# Mutating a nanobody against an endonuclease domain

The target is an endonuclease domain-containing protein from a Deltaproteobacteria bacterium.

Target sequence: MSKANRFTLRERARQLRRDQTVAEKTLWARLRSRQLNGFKFRRQFVIGHFITDFCCCKQRLVVVEIDGGQHASKTATDETRSAFLRSRGYKVLRFWDNEVFENIDGVLEQIAQALNDAARNQNPHPFPSPSGRGL

Starting nanobody (the binder), numbered sequentially like the target: QVQLVESGGGLVQAEGSLRLSCLVSGDRIGLGILGWYRQAPGKQREFVARISSFGNTEYADSVRGRFTISKDNSKKTLYLQMGSLQPEDTAVYYCRLELFYDYWGQGTQVTVSS

Predicted structure:
Amino acid sequence: MSKANRFTLRERARQLRRDQTVAEKTLWARLRSRQLNGFKFRRQFVIGHFITDFCCCKQRLVVVEIDGGQHASKTATDETRSAFLRSRGYKVLRFWDNEVFENIDGVLEQIAQALNDAARNQNPHPFPSPSGRGL
Amino acid sequence: QVQLVESGGGLVQAEGSLRLSCLVSGDRIGLGILGWYRQAPGKQREFVARISSFGNTEYADSVRGRFTISKDNSKKTLYLQMGSLQPEDTAVYYCRLELFYDYWGQGTQVTVSS
């Protein structure tokens, strides 16, 4: 009688995506409207060919990505994305969805620390092209 | 600057155990995500396990229940305890630190004989 336990990889992926969406909404509620130390975050910001979850893209250049815990099948794609973003001067932070649910304050502290480190470097970079699509 | 040095690889019989270590040098230990990745001959590098700065762990399905990732911040060391090893686990194993920059070790060979 094990047919009721046959959980497909597709069903696991769908559940993880649903949880990521809720974690994204939870974190966005704390980032939007300059709530974190006055920094402006943008949601689902395009950099090159990639859509990032959150970006503080002014002179701080910080990308925040929420990760659902199913990454074994997507690790090579995640590595390519992160290498590209870092090559463009972005600092990339990743958090699990349960970390957002269970320790949002710790998540916000790490994001704030990354923003402070970016400000201390005083990167004067002019902002790159806005959508990456209007080239 | 962060440097990662793996050790503990070698030849082991199937069903055996091995513990890998990764010494993390630098002033930012305890932050970011630490992980193990592997690359078998002729294959792409694949995720094995990772541990967040908060202590949460994630495993590839192929190693879940057989491998245990852990870290000791006071020793600046990441570990991978590998049990029930199979020939399919043969690979070069890489340590990774994912923080503001992406840091990789040079790898350590693990060979599982049948």

All structures and binding outcomes here are predictions, with no measured affinities behind them.

## Round 1

Q: Is R50M/E58T tolerated without loss of predicted affinity?

A: Yes, and predicted affinity even improves, so this becomes the reference. Both CDR2 residues start against target W96. Methionine keeps that contact, while the shorter threonine meets target Q70. Uncharged side chains may suit this patch, though neither mutation is tested alone.

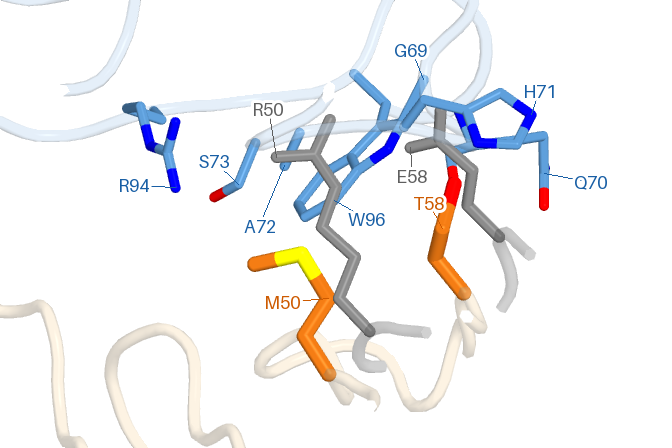
R50M/E58T near target Q70 and W96, with old side chains gray, new ones orange and target residues blue. Dashes in these pictures mark polar contacts in a single prediction; only those that persist from model to model count as bonds in the text.

## Round 2

Q: Would N56D/L99V/D102P tighten or loosen the modelled grip?

A: Loosen it greatly, leaving no reliable pose. In the reference, binder N56 hydrogen-bonds to target E99, and an aspartate there would face another acid. In CDR3, proline cannot keep binder D102's salt bridge to target R86, while binder L99 only grazes the target.

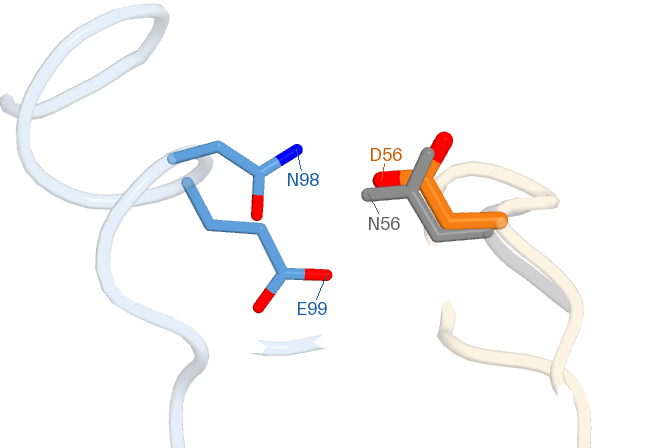
N56D overlaid on the reference pose, near target N98 and E99.

## Round 3

Q: Would S53E/T57E/D102H be a stronger or weaker candidate for binding?

A: Much weaker, the model suggests, with no convincing placement. Glutamate replaces the small CDR2 serine that hydrogen-bonds to target Q110, and another replaces binder T57, which brushes target Q70. D102H removes the charge paired with target R86, one plausible contributor.

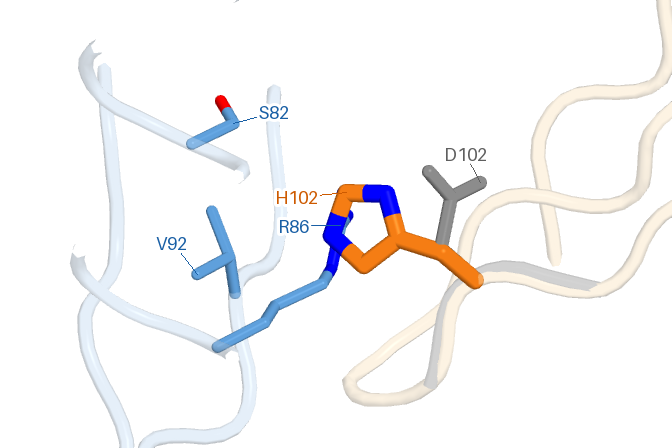
D102H overlaid on the reference pose, near target S82 and R86.

## Round 4

Q: Relative to the reference, would G32A/N56L/L99T be expected to raise or lower binding?

A: Lower it sharply, most likely, and the pose becomes uncertain. Leucine cannot make binder N56's hydrogen bond to target E99. Binder G32 in CDR1 and L99 in CDR3 have little target contact, so any harm there might come through loop shape.

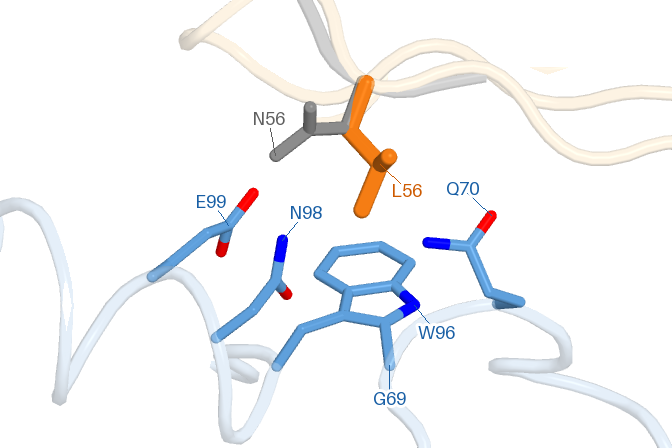
N56L overlaid on the reference pose, near target W96 and E99.

## Round 5

Q: Does I33Q/M50Y/E98Q improve predicted binding?

A: No, it is predicted to bind far worse, without a dependable pose. Binder I33 rests on target R94 and W96, and binder M50 on that same tryptophan; their replacements are more polar and bulkier, respectively. E98Q neutralizes the CDR3 acid that pairs with target R86 and R94.

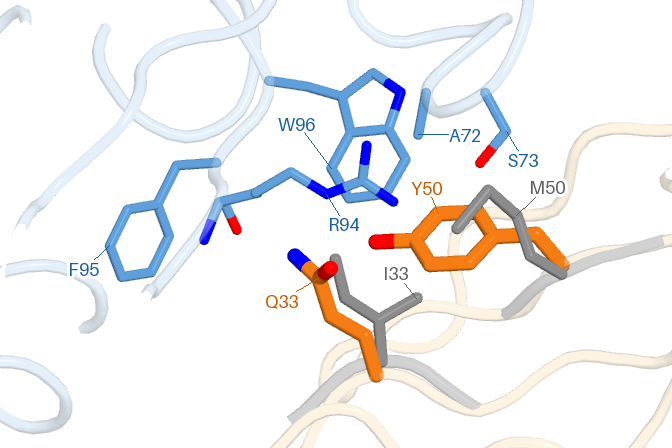
I33Q/M50Y overlaid on the reference pose, near target R94 and W96.

## Round 6

Q: Is L31F/I33D/F54Y tolerated without loss of predicted affinity?

A: No, predicted affinity collapses, and no clear pose emerges. Binder F54 nestles among target F95, E99, G106, V107 and Q110, where an added hydroxyl may not fit. I33D puts a charge in place of a hydrophobic contact, and L31F enlarges the CDR1 residue on target Q113. Their effects cannot be separated.

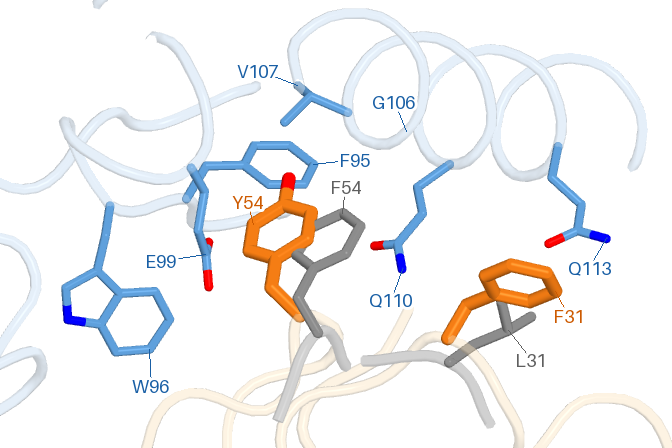
F54Y/L31F overlaid on the reference pose, near target F95, V107, Q110 and Q113.

## Round 7

Q: Would E98N/L99I tighten or loosen the modelled grip?

A: Loosen it severely, with no trustworthy pose. Asparagine lacks the charge and reach that binder E98 uses to pair with target R86 and R94. That seems the likelier cause, although branching at binder position 99, which skims target V92 and L93, could also disturb CDR3.

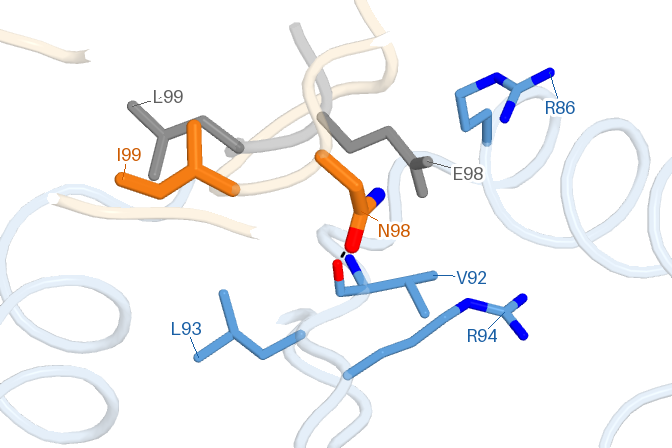
E98N/L99I near target R86, V92, L93 and R94.

## Round 8

Q: Would L31G/L99F be a stronger or weaker candidate for binding?

A: Weaker, by prediction. Glycine gives up binder L31's packing on target Q113, and the new phenylalanine hardly reaches the target. The pose shifts, bringing binder F47 onto target K74 but separating binder E98 from target R86. The gain apparently does not cover the losses.

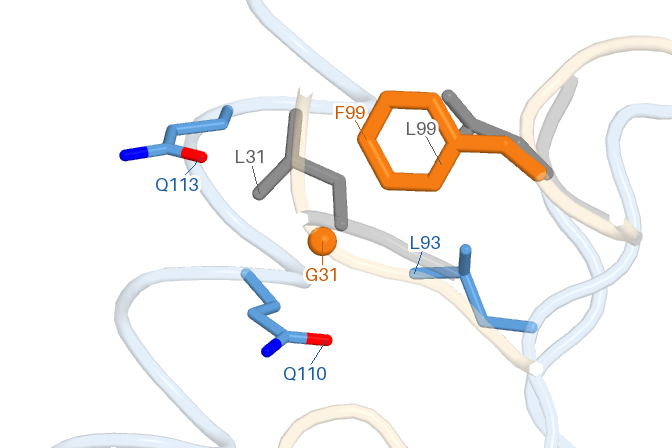
L99F/L31G near target L93, Q110 and Q113.

## Round 9

Q: Relative to the reference, would S53P/T58V/F100Y be expected to raise or lower binding?

A: Neither; it would likely leave binding about unchanged, so the reference stays. Binder Y100 keeps the phenylalanine's packing on target K91, A114 and D117, and its hydroxyl hydrogen-bonds to that aspartate. Valine moves binder position 58 from target Q70 to W96, and binder Y101 meets target P124.

However, proline trades a hydrogen bond to target Q110 for packing, and binder R28 loses its salt bridge to target D117. Gains and losses may cancel.

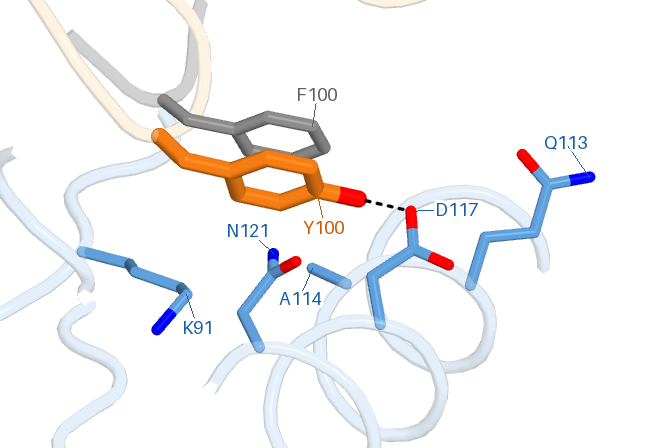
F100Y near target K91, A114 and D117.

## Round 10

Q: Does S52F/F54I/Y59L improve predicted binding?

A: No, predicted binding is far worse, with no settled pose. Binder S52 lies against target W96 and hydrogen-bonds to target E99; phenylalanine loses that bond and probably crowds the spot. F54I removes the ring resting on target F95 and V107. Binder Y59 has no lasting target contact.

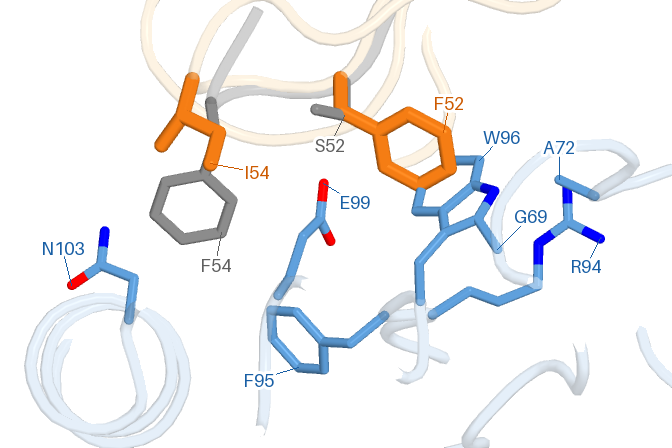
F54I/S52F overlaid on the reference pose, near target F95, W96 and E99.

## Round 11

Q: Is F54P/T58G tolerated without loss of predicted affinity?

A: No, much of the predicted affinity is lost, along with any credible pose. Proline is unlikely to fill the space binder F54 occupies, and it constrains the CDR2 backbone. Glycine also removes the side chain touching target Q70.

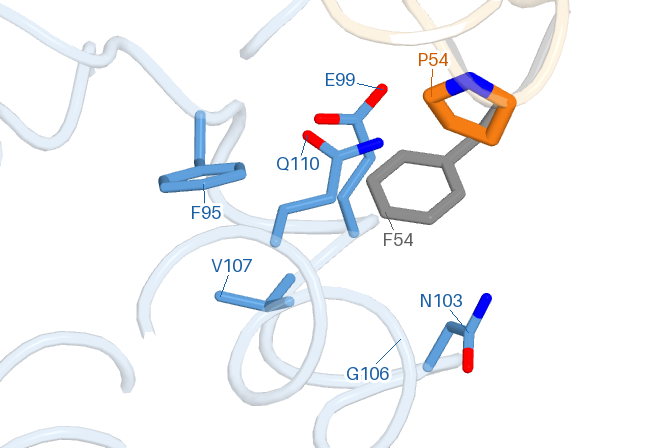
F54P overlaid on the reference pose, near target F95, G106 and V107.

## Round 12

Q: Would S52N/R96K/F100E tighten or loosen the modelled grip?

A: Loosen it drastically, leaving the placement unresolved. F100E replaces a ring on target A114 with an acid beside target D117, a likely repulsion. S52N enlarges the serine by target W96. R96K keeps a positive charge that pairs with target E79 in the reference but also lies near target R86 and R94.

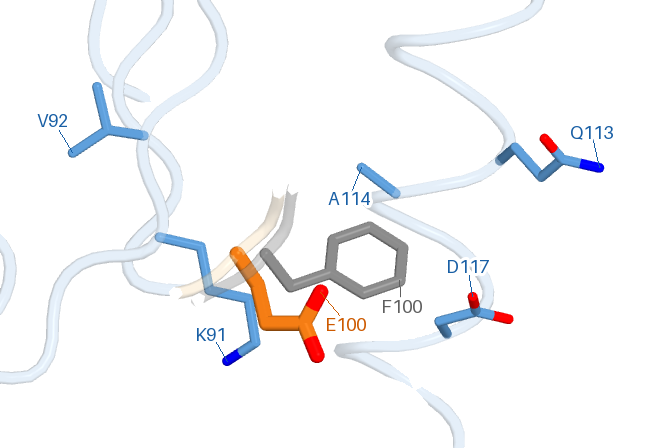
F100E overlaid on the reference pose, near target K91, A114 and D117.

## Round 13

Q: Would M50R/T58Q/F100Y be a stronger or weaker candidate for binding?

A: Much stronger, by prediction, and it becomes the reference. Binder R50 keeps the packing on target W96 and adds a salt bridge to target D67. Binder Q58 reaches the backbone of target G69 with a hydrogen bond and also rests on W96, as binder N56 now does.

Binder Y100 hydrogen-bonds to target D117 and extends its packing to target L93, while its backbone bonds to target R86 and the backbone of V92. Binder Y101 settles on target R86, which no longer pairs with binder E98 or sits close to the like charge of binder R96. Since F100Y brought no net gain in round 9's combination, its companions probably matter.

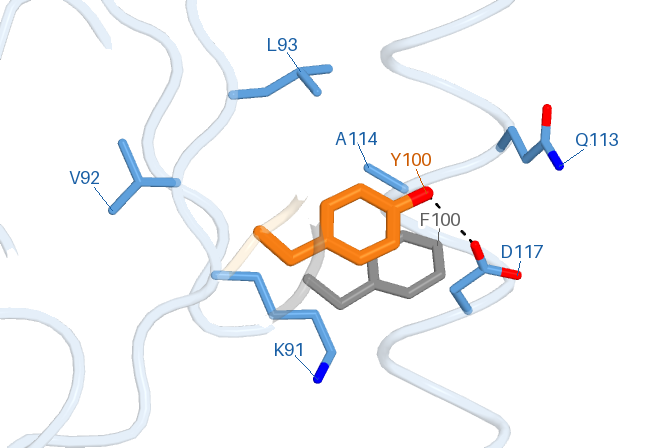
F100Y near target K91, V92, L93, A114 and D117.

## Round 14

Q: Relative to the reference, would Y100F/Y101D be expected to raise or lower binding?

A: Lower it, most likely. Binder F100 still packs on target K91 and A114, but the hydrogen bond to target D117 and the backbone bonds disappear. Aspartate barely reaches target R86, where binder Y101 had packed while hydrogen-bonding to target K91. Binder E98 also loses target R94, suggesting the tyrosines together help seat CDR3.

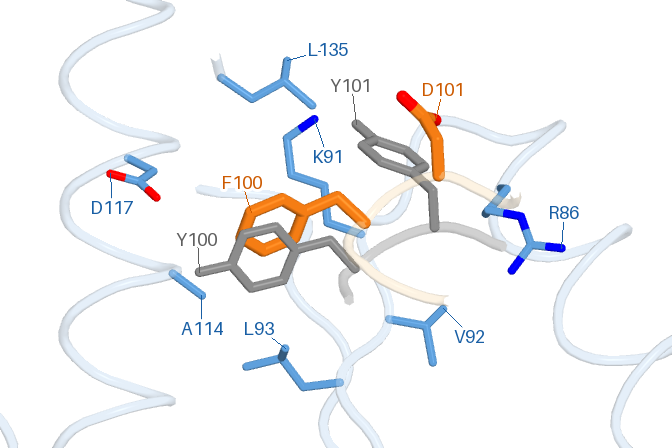
Y100F/Y101D near target R86, K91 and D117.

## Round 15

Q: Does I33L/T57F/Q58T improve predicted binding?

A: No, predicted binding drops steeply, and no firm pose remains. Threonine is probably too short for binder Q58's bond to target G69, yet it was acceptable in round 1. Reshaping binder I33 against target R94, or enlarging binder T57 near target W96, may therefore contribute.

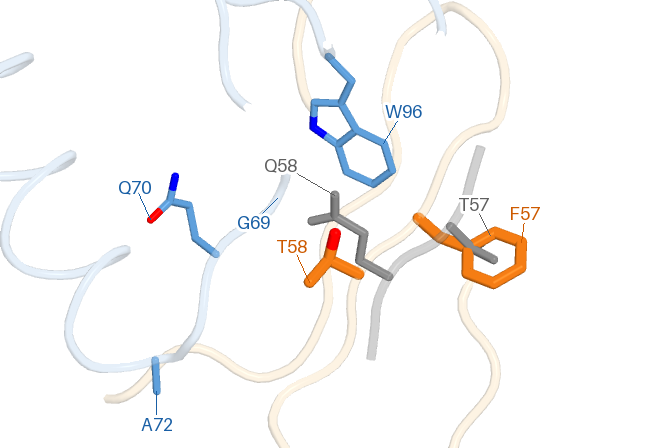
Q58T/T57F near target G69, A72 and W96.

## Round 16

Q: Is I33L/S53G/Q58G tolerated without loss of predicted affinity?

A: No, the predicted loss is large. None of the new residues holds a steady contact, so the binder gives up packing on target R94 and W96 and hydrogen bonds to target Q110 and G69. The pose shifts, and binder S52 also leaves target W96. The glycines may make CDR2 too flexible.

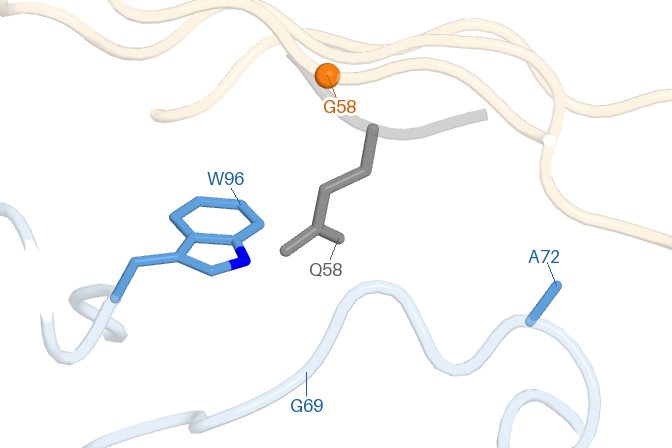
Q58G near target G69, A72 and W96.

## Round 17

Q: Would S52A/Y101Q/D102L tighten or loosen the modelled grip?

A: Loosen it. Alanine stays on target W96 but cannot hydrogen-bond to target E99. Glutamine only brushes target R86 and K91, though the new leucine packs on R86. In the shifted pose, binder Y37 gains target E79, but binder R50 loses target D67 and binder S53 loses target Q110, apparently a poor trade.

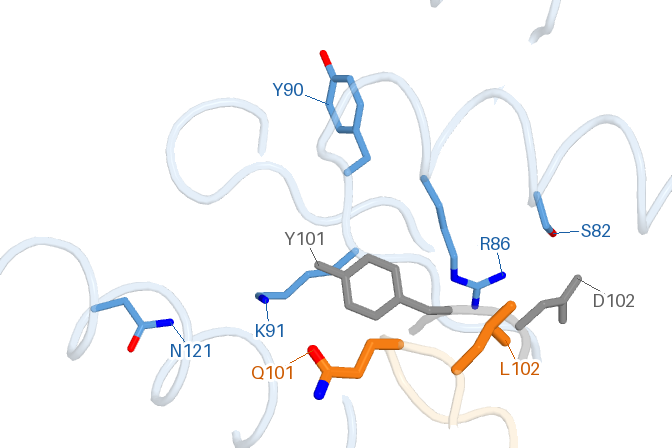
Y101Q/D102L near target R86 and K91.

## Round 18

Q: Would L31F/R50M/R96Y be a stronger or weaker candidate for binding?

A: Stronger, by prediction, and it becomes the reference. Binder F31 packs on target Q110 and Q113, which leucine had only grazed. Binder Y96 rests on target K74, whereas arginine barely reached target E79. Methionine gives up target D67 and W96 for A72.

The pose shifts, placing binder R28 on target Q113 and binder F47 on target S73. The added aromatic packing may outweigh the lost salt bridge, though no mutation is isolated.

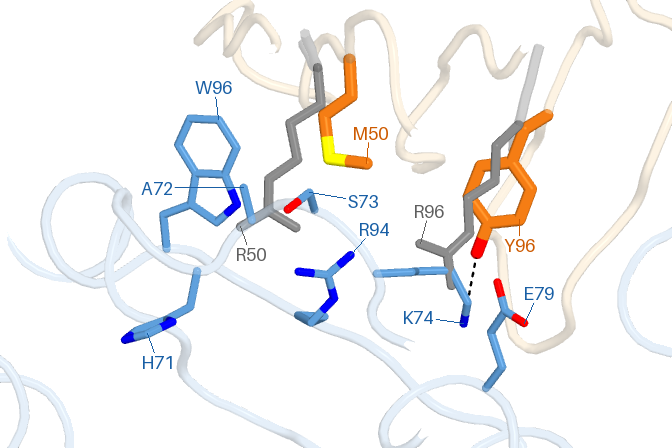
R50M/R96Y near target A72, K74 and W96.

## The final design

The round 18 design is the best overall, predicted to bind far better than the start with a confidently modelled interface. It carries L31F/R50M/E58Q/R96Y/F100Y.

Final sequence: QVQLVESGGGLVQAEGSLRLSCLVSGDRIGFGILGWYRQAPGKQREFVAMISSFGNTQYADSVRGRFTISKDNSKKTLYLQMGSLQPEDTAVYYCYLELYYDYWGQGTQVTVSS

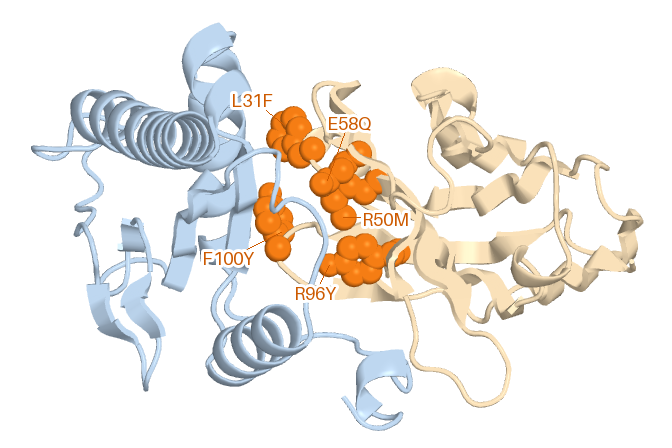
The final complex, with the target pale blue, the binder pale orange and side chains that differ from the start as orange spheres.

## What this target wants

Because mutations always come in groups, these preferences are inferences. In CDR2, the predictions favor binder F54 against target F95, G106 and V107, flanked by small polar residues: binder S52 and N56 for target E99, and binder S53 for target Q110. Glutamine at binder position 58 reaches the backbone of target G69 and A72 while covering W96. Position 50 accepts methionine or arginine, depending on context.

In CDR3, they favor binder E98 opposite target R94, binder Y100 on target L93, A114 and D117, and binder Y101 on target R86. Binder Y96 and D102 meet target K74 with a ring and an acid.

In CDR1, they favor binder I33 on target R94, a large hydrophobic residue at position 31 by target Q113, and binder R28 opposite target D117. The framework helps too: binder R45 pairs with target E79, and binder Y94 and W104 pack on target P130.

The predictions argue against placing acids beside target E99 or D117, neutralizing binder E98, and putting glycine at contact positions. Every variant that replaces binder I33, F54 or N56 fares far worse, so those are best left alone.